User: What surface of the YbjN domain-containing protein from Sphingomonas parva does this minibinder cover?

Target: MIFATALFAWLTLAGTPDAREEAIRSTQGDVEGYAYDTNVGLRRNGVTWGIVDAVGAGRCRTKFLLEEDHAVTVDWSAVTGVRGVKYEVELLARKPADTVAFELDLEDQARNFGEVFAYLVDACRG

Starting binder: NEMVERFLETNPQLIRRFEEAVERAESGESSEEEAEEALERVEASARRFPPKYKKALEREAAQ

Predicted structure:
């Protein structure tokens, strides 16, 4: 009986809007850290740019700072799919021209980025 | 060269994979294509690194 009450409280708290928003904020922070700490590139429209940093641009929005003062902002709620292929992670979009790919040095890095991105996309849909 | 040293330190597994791919190709355990692919990964990483290195230096100077 005590176990059922405690489990119910835990499940209720874990599923609350506040817990989801905290998870989104925390995961956006992880993306920012990965983008800074990892030698990662961003490809859009056939052009690849080195990512030098990333910053939050509001709820479910991440601004990737690129070389030569270029920038790309990703709205995680507008991403329609996350696809990993070997050294790359693609963020699919309704318009093909809005599709971006992240290029990593190692396959396991691409897998890790893809998992974090997929979680964020899923969480931001709600 | 400080940039080269930092590049090698940033992702040592990339360099190790390249060295191992070359060793396997030279011994005949794998194709030269694997070594060529590994080299392409190093070159792509190296092309992305200079602006990252510059940003890191700027952040350190601001401390």
């Amino acid at each position: 009986m005590i176990f059922a009450t405690a489990l119910f409280a835990w499940l209720t708290l874990a599923g609350t809007p506040d817990a989801r928003e905290e998870a989104i904020r925390s995961t956006q922070g992880d993306v920012e850290g990965y983008a800074y700490d990892t030698n990662v590139g961003l490809r859009r429209n056939g052009v690849t740019w080195g990512i030098v940093d990333a910053v939050g641009a509001g709820r479910c929005r991440t601004k990737f700072l690129l070389e030569e003062d270029h920038a790309v902002t990703v709205d995680w709620s507008a991403v329609t799919g996350v696809r990993g292929v070997k050294y790359e992670v693609e963020l699919l979009a309704r318009k093909p021209a809005d599709t971006v790919a992240f290029e990593l040095d190692l396959e396991d890095q691409a897998r890790n980025f893809g998992e974090v991105f997929a979680y964020l996309v899923d969480a931001c849909r709600g | 060269n400080e940039m080269v040293e930092r590049f090698l330190e940033t992702n040592p597994q990339l360099i190790r994979r390249f060295e191992e791919a070359v060793e396997r190709a030279e011994s005949g355990e794998s194709s030269e294509e694997e070594a060529e692919e590994a080299l392409e990964r190093v070159e792509a990483s190296a092309r992305r690194f200079p602006p990252k290195y510059k940003k890191a230096l700027e952040r350190e100077a601001a401390q």

Model: It covers a mixed, partly acidic surface. The binder's second helix lies across target Y36, the loop around N39, and strand residues V52, D53 and E67. Its first helix meets the target loop carrying D105 and L106. All structures and binding outcomes here are computational estimates, with no measurement behind them.

User: Take the starting binder as the reference. Its R59 rests on target Y36 and forms a salt bridge with D53. What does R59S do?

Model: Predicted binding is weaker. Serine hydrogen-bonds to target Y36, but this probably cannot replace the charge pair and the long side chain's packing.

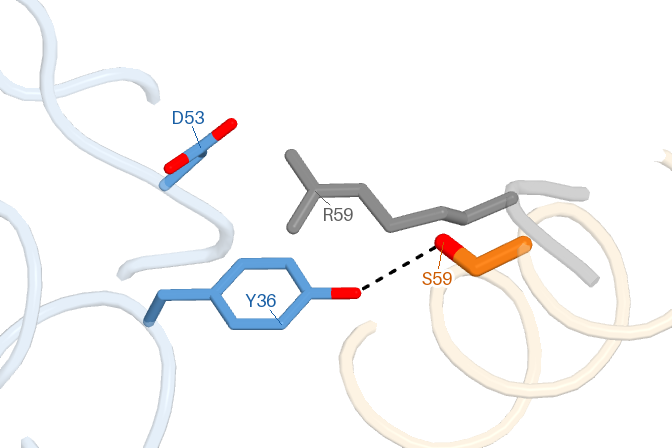
R59S beside target Y36 and D53, with the old side chain gray, the new one orange and target residues blue. Here and below, any dashes link polar atoms that lie close in one sampled model; the description keeps to bonds found in a majority of the models.

User: Binder F49 only grazes target N39. What about F49Y?

Model: It ranks about the same and is not kept. Tyrosine also just brushes target N39, so its hydroxyl seems to add little.

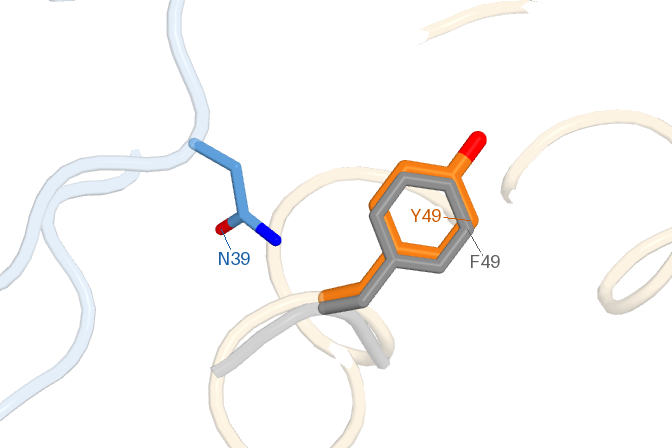
F49Y near target N39.

User: And A56G, where the alanine has marginal contact with target Y36?

Model: Predicted binding is essentially unchanged, so alanine stays. Glycine is similarly peripheral, suggesting that the methyl contributes little here.

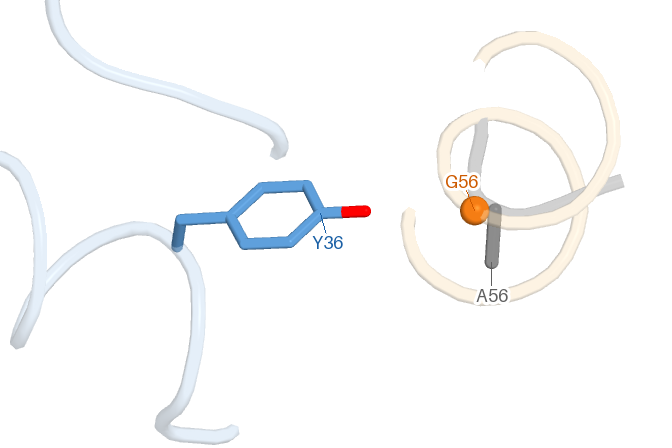
A56G near target Y36.

User: Binder K52 hydrogen-bonds to the backbone of target A35, T38 and I51, and lies against Y36 and T38. How does K52R fare?

Model: It ranks level with the reference, which stands. Arginine keeps those bonds, adds one to the target Y36 backbone and shifts its packing to N39 and V52. Either positive side chain appears to suit these backbone carbonyls.

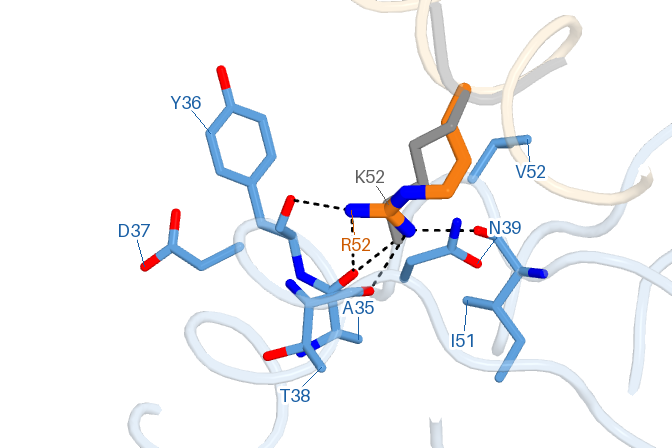
K52R among target A35, Y36, T38, N39, I51 and V52.

User: K52E+K55R+R59M changes that lysine, binder K55 on target V52 and D53, and the arginine paired with D53. What happens?

Model: There is a large predicted loss, with no reliable binding pose. Glutamate cannot donate hydrogen bonds to carbonyls and methionine cannot form a salt bridge. Both may matter, but the edits are not separated.

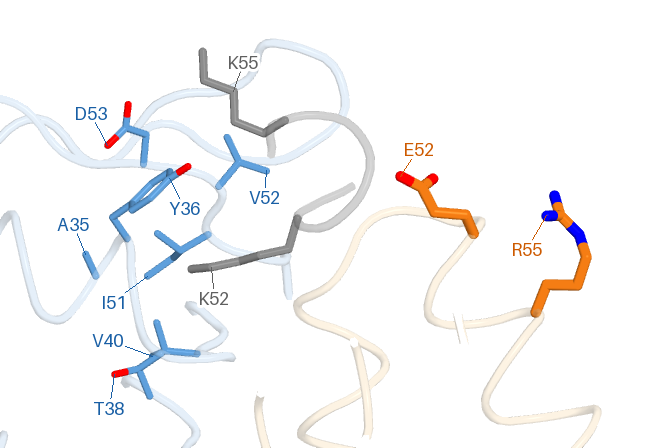
K52E and K55R, laid onto the earlier pose, near target A35, T38, I51, V52 and D53.

User: Binder R17 touches target L106, F18 has no consistent target contact, and P51 sits against V52 and E67. What about R17Q+F18Y+P51A?

Model: This variant is a better predicted binder and becomes the reference. Binder Q17 skims target D105 and L106, Y18 makes no lasting contact, and A51 touches E67. These contacts do not explain the gain or single out an edit.

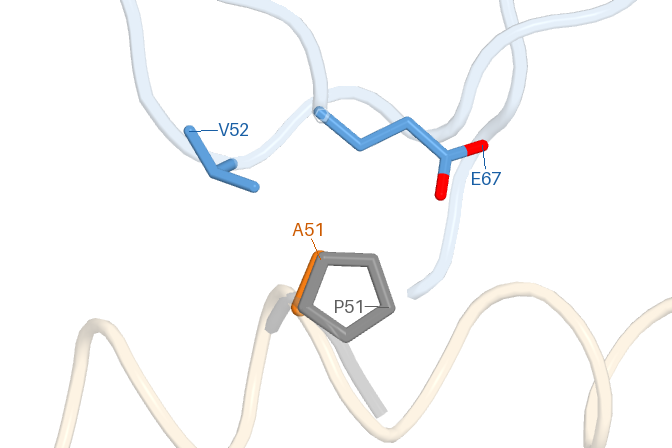
P51A beside target V52 and E67.

User: Binder F7 and F49 both lightly brush target N39. How does F7Y+F49Y compare?

Model: It ranks far worse, and its placement is uncertain. F49Y alone was neutral in the earlier reference, which casts suspicion on F7Y or the combination.

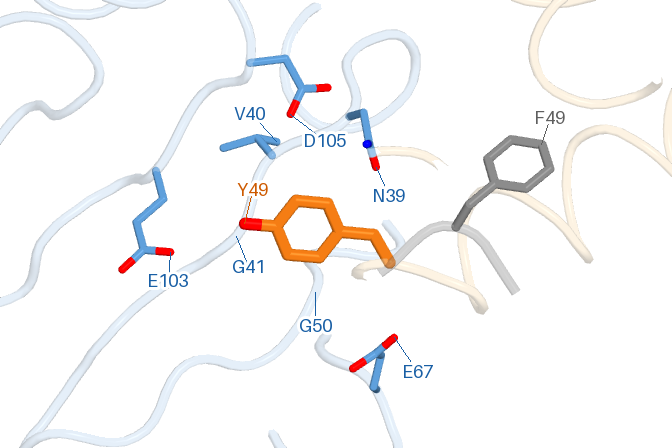
F49Y near target N39, V40, E103 and D105.

User: Binder L14 lies against target D105, while R41 packs against and hydrogen-bonds to Y87. What does L14F+R41Y do?

Model: Predicted binding is much weaker, and no convincing pose emerges. Two rigid rings may fit poorly here, and a positive charge is lost, though neither edit can be blamed individually.

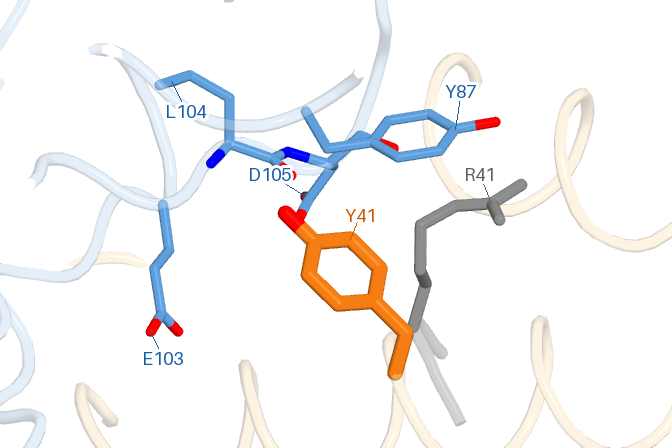
R41Y, laid onto the earlier pose, near target Y87, E103, L104 and D105.

User: What about L14R alone, at that contact with target D105?

Model: The predicted loss is large. Arginine touches target Y87 and D105 and hydrogen-bonds to the D105 backbone, so contacts alone do not explain it. Perhaps leucine also supports the binder's own helix packing.

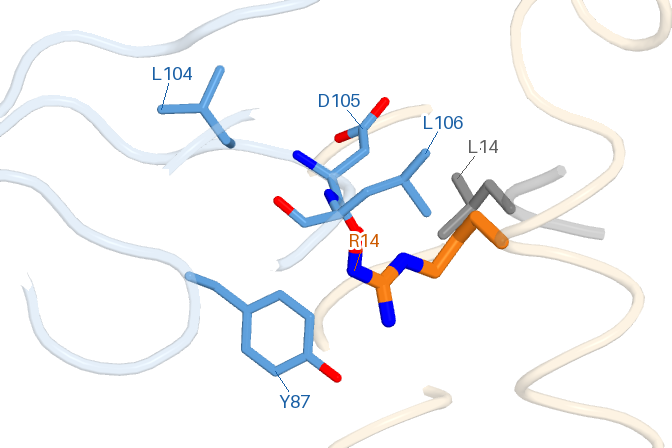
L14R beside target Y87, D105 and L106.

User: Binder A51 rests on target E67. And A51G?

Model: It is a far poorer predicted binder, without a dependable pose. Glycine removes the side chain and may loosen the backbone, which both alanine and proline restrain more.

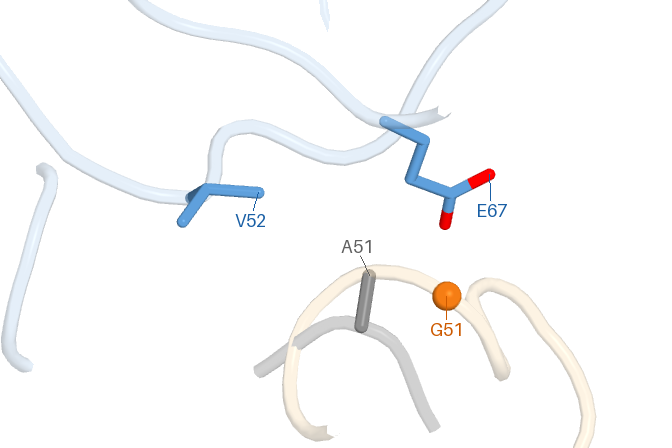
A51G near target V52 and E67.

User: R41I+R48S replaces the arginine on target Y87, plus binder R48, which hydrogen-bonds to N39, touches V40 and G50, and pairs with D105. What follows?

Model: The variant ranks far worse and cannot be placed with confidence. Losing two long, positive hydrogen-bond donors likely hurts on this acidic surface, although their shares are unknown.

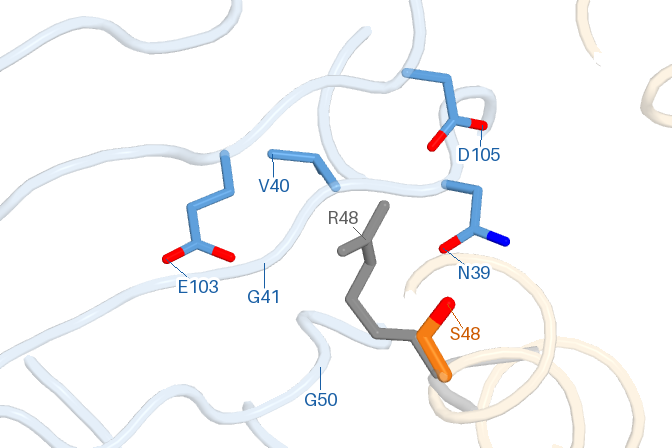
R48S, laid onto the earlier pose, near target N39, V40, G50 and D105.

User: Binder Q13 touches target L106, and A51 touches E67. How does Q13E+A51P fare?

Model: It brings a predicted gain and is the new reference. Both positions keep their partners, while binder R41 gains a hydrogen bond to the target D105 backbone. A small shift in seating might help, but neither edit is isolated.

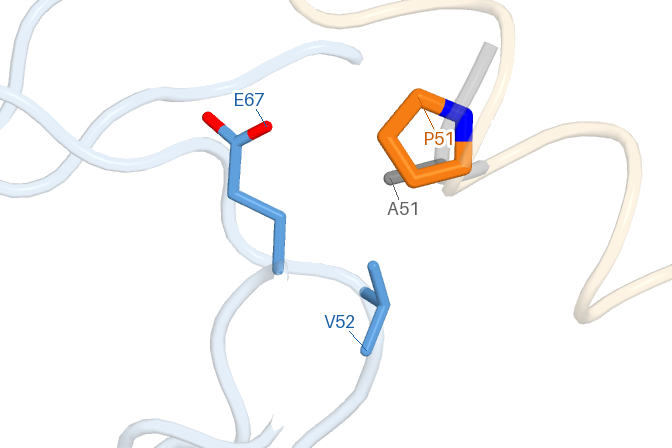
A51P beside target V52 and E67.

User: What does F7V do to the phenylalanine's faint contact with target N39?

Model: Predicted binding is far weaker. Valine has no persistent target contact, although binder N11 now hydrogen-bonds to target D105 and R59 pairs with D53. The cause is unclear, but valine's short, branched side chain may suit this helical position poorly.

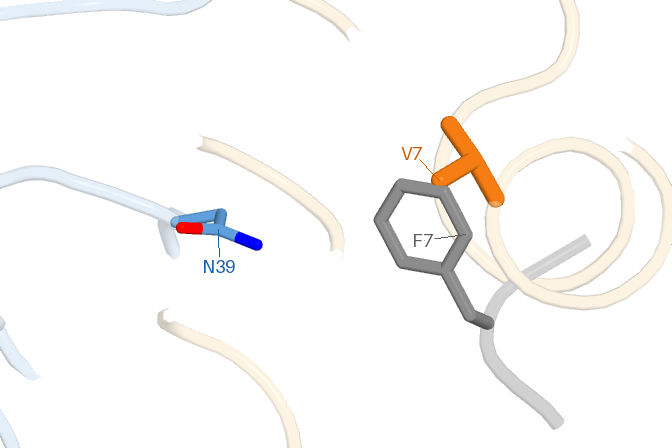
F7V near target N39.

User: Binder S45 hydrogen-bonds to target N39 and D105, also using its backbone for N39. What about S45K?

Model: A large predicted loss results, with no trustworthy pose. Lysine could in principle pair with target D105, but is probably too long for a spot where serine bridges two partners closely.

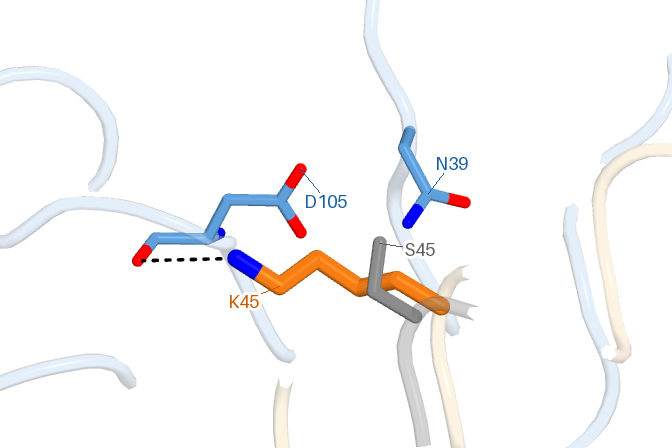
S45K near target N39 and D105.

User: Binder K55 lies across target V52 and D53. And K55A?

Model: The ranking hardly moves, and lysine stays. Alanine still touches target V52, and binder R59 gains a salt bridge to D53, possibly compensating.

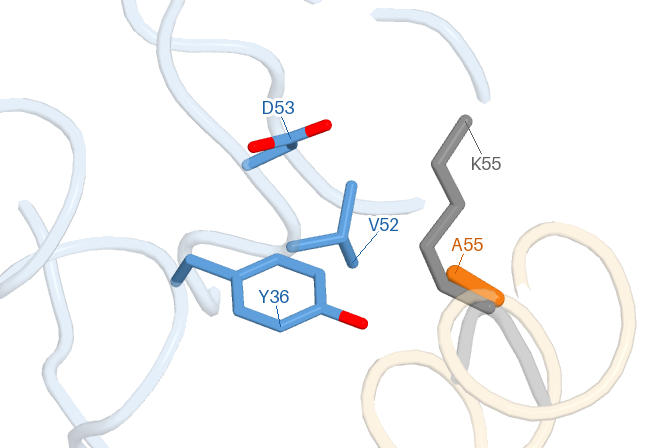
K55A near target Y36, V52 and D53.

User: Binder E13 touches target L106, and R47 has no regular target partner. What happens with E13Y+R47T?

Model: This is a much poorer predicted binder, with an unresolved pose. Tyrosine's bulk or threonine's weak helix preference could be responsible, but no contacts are available to decide.

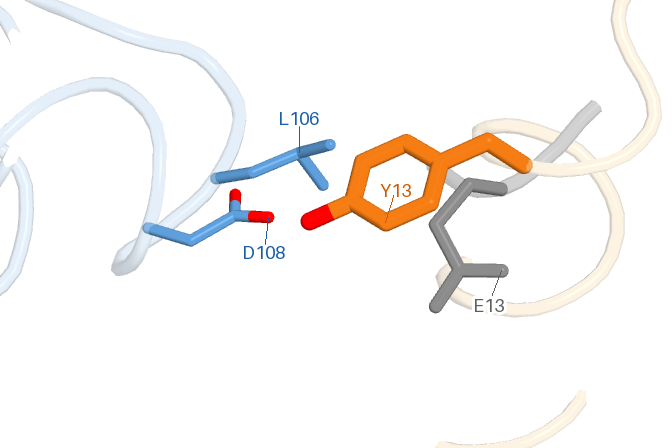
E13Y, laid onto the earlier pose, near target L106 and D108.

User: What about F7Q, again replacing the ring that grazes target N39?

Model: Predicted binding is stronger, making this the reference. Glutamine packs against target N39 and hydrogen-bonds to it. Binder E2 and R6 now reach target D37, and M3 reaches Y36, though a few second-helix contacts lapse. A flexible amide seems to match the asparagine and help seat the first helix.

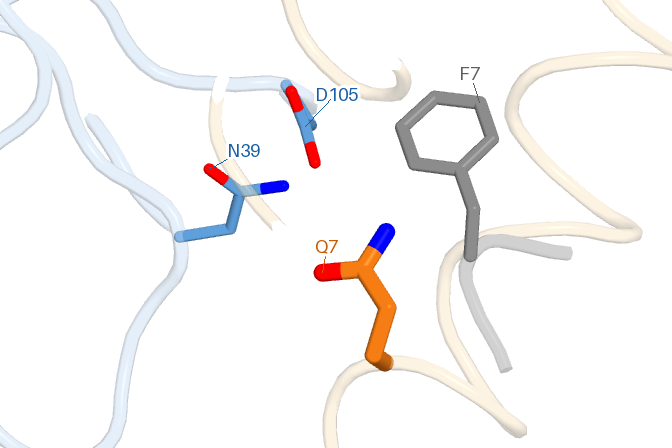
F7Q near target N39 and D105, with the old binder laid onto the new pose.

User: Binder K55 now touches target V52 and forms a salt bridge with D69. How does K55L compare?

Model: It ranks far worse. Leucine touches target V52 and D53 but cannot pair with D69, and binder E2, M3 and F49 lose contacts. Since alanine was tolerated earlier, the charge may matter only in this pose, or a bulky hydrophobe may sit badly beside the aspartates.

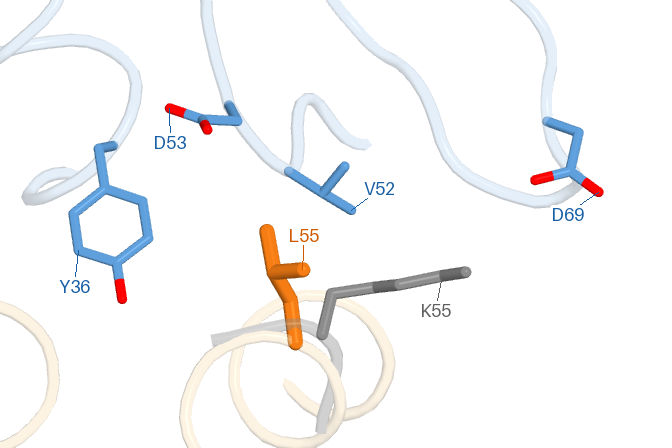
K55L among target Y36, V52, D53 and D69.

User: Which design is best overall?

Model: The variant carrying F7Q+Q13E+R17Q+F18Y, with binder P51 restored. It ranks far better than the start, and its modelled interface is confident.

Final binder: NEMVERQLETNPELIRQYEEAVERAESGESSEEEAEEALERVEASARRFPPKYKKALEREAAQ

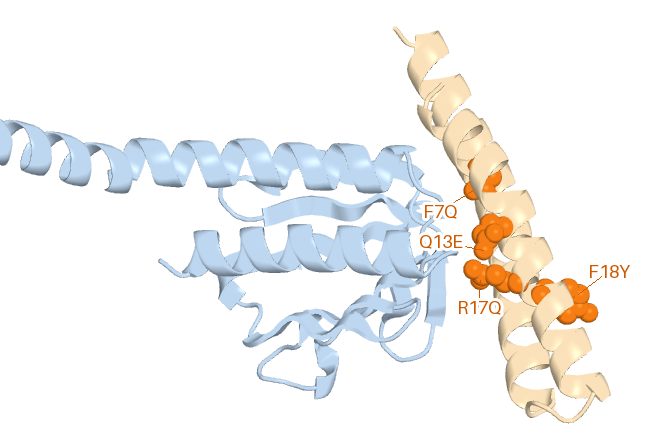
The final complex, with the target pale blue, the binder pale orange and side chains that differ from the start as orange spheres.

User: What does this target want from a binder?

Model: The predictions favor polar partners around target N39 and D105: glutamine at binder position 7, a small serine at 45 and arginine at 48. They favor lysine or arginine at 52 for the target's backbone carbonyls, and arginines at 41 and 59 for target Y87 and D53. Support for 41 and 48 comes only from combined edits.

Elsewhere on the binder, they favor leucine at 14, proline or alanine at 51, and lysine at 55 near target D69, while 49 and 56 tolerate the modest edits tried. They argue against valine at 7, arginine at 14, lysine at 45, glycine at 51, leucine at 55, and stripping away the positive side chains that face the target's acidic residues.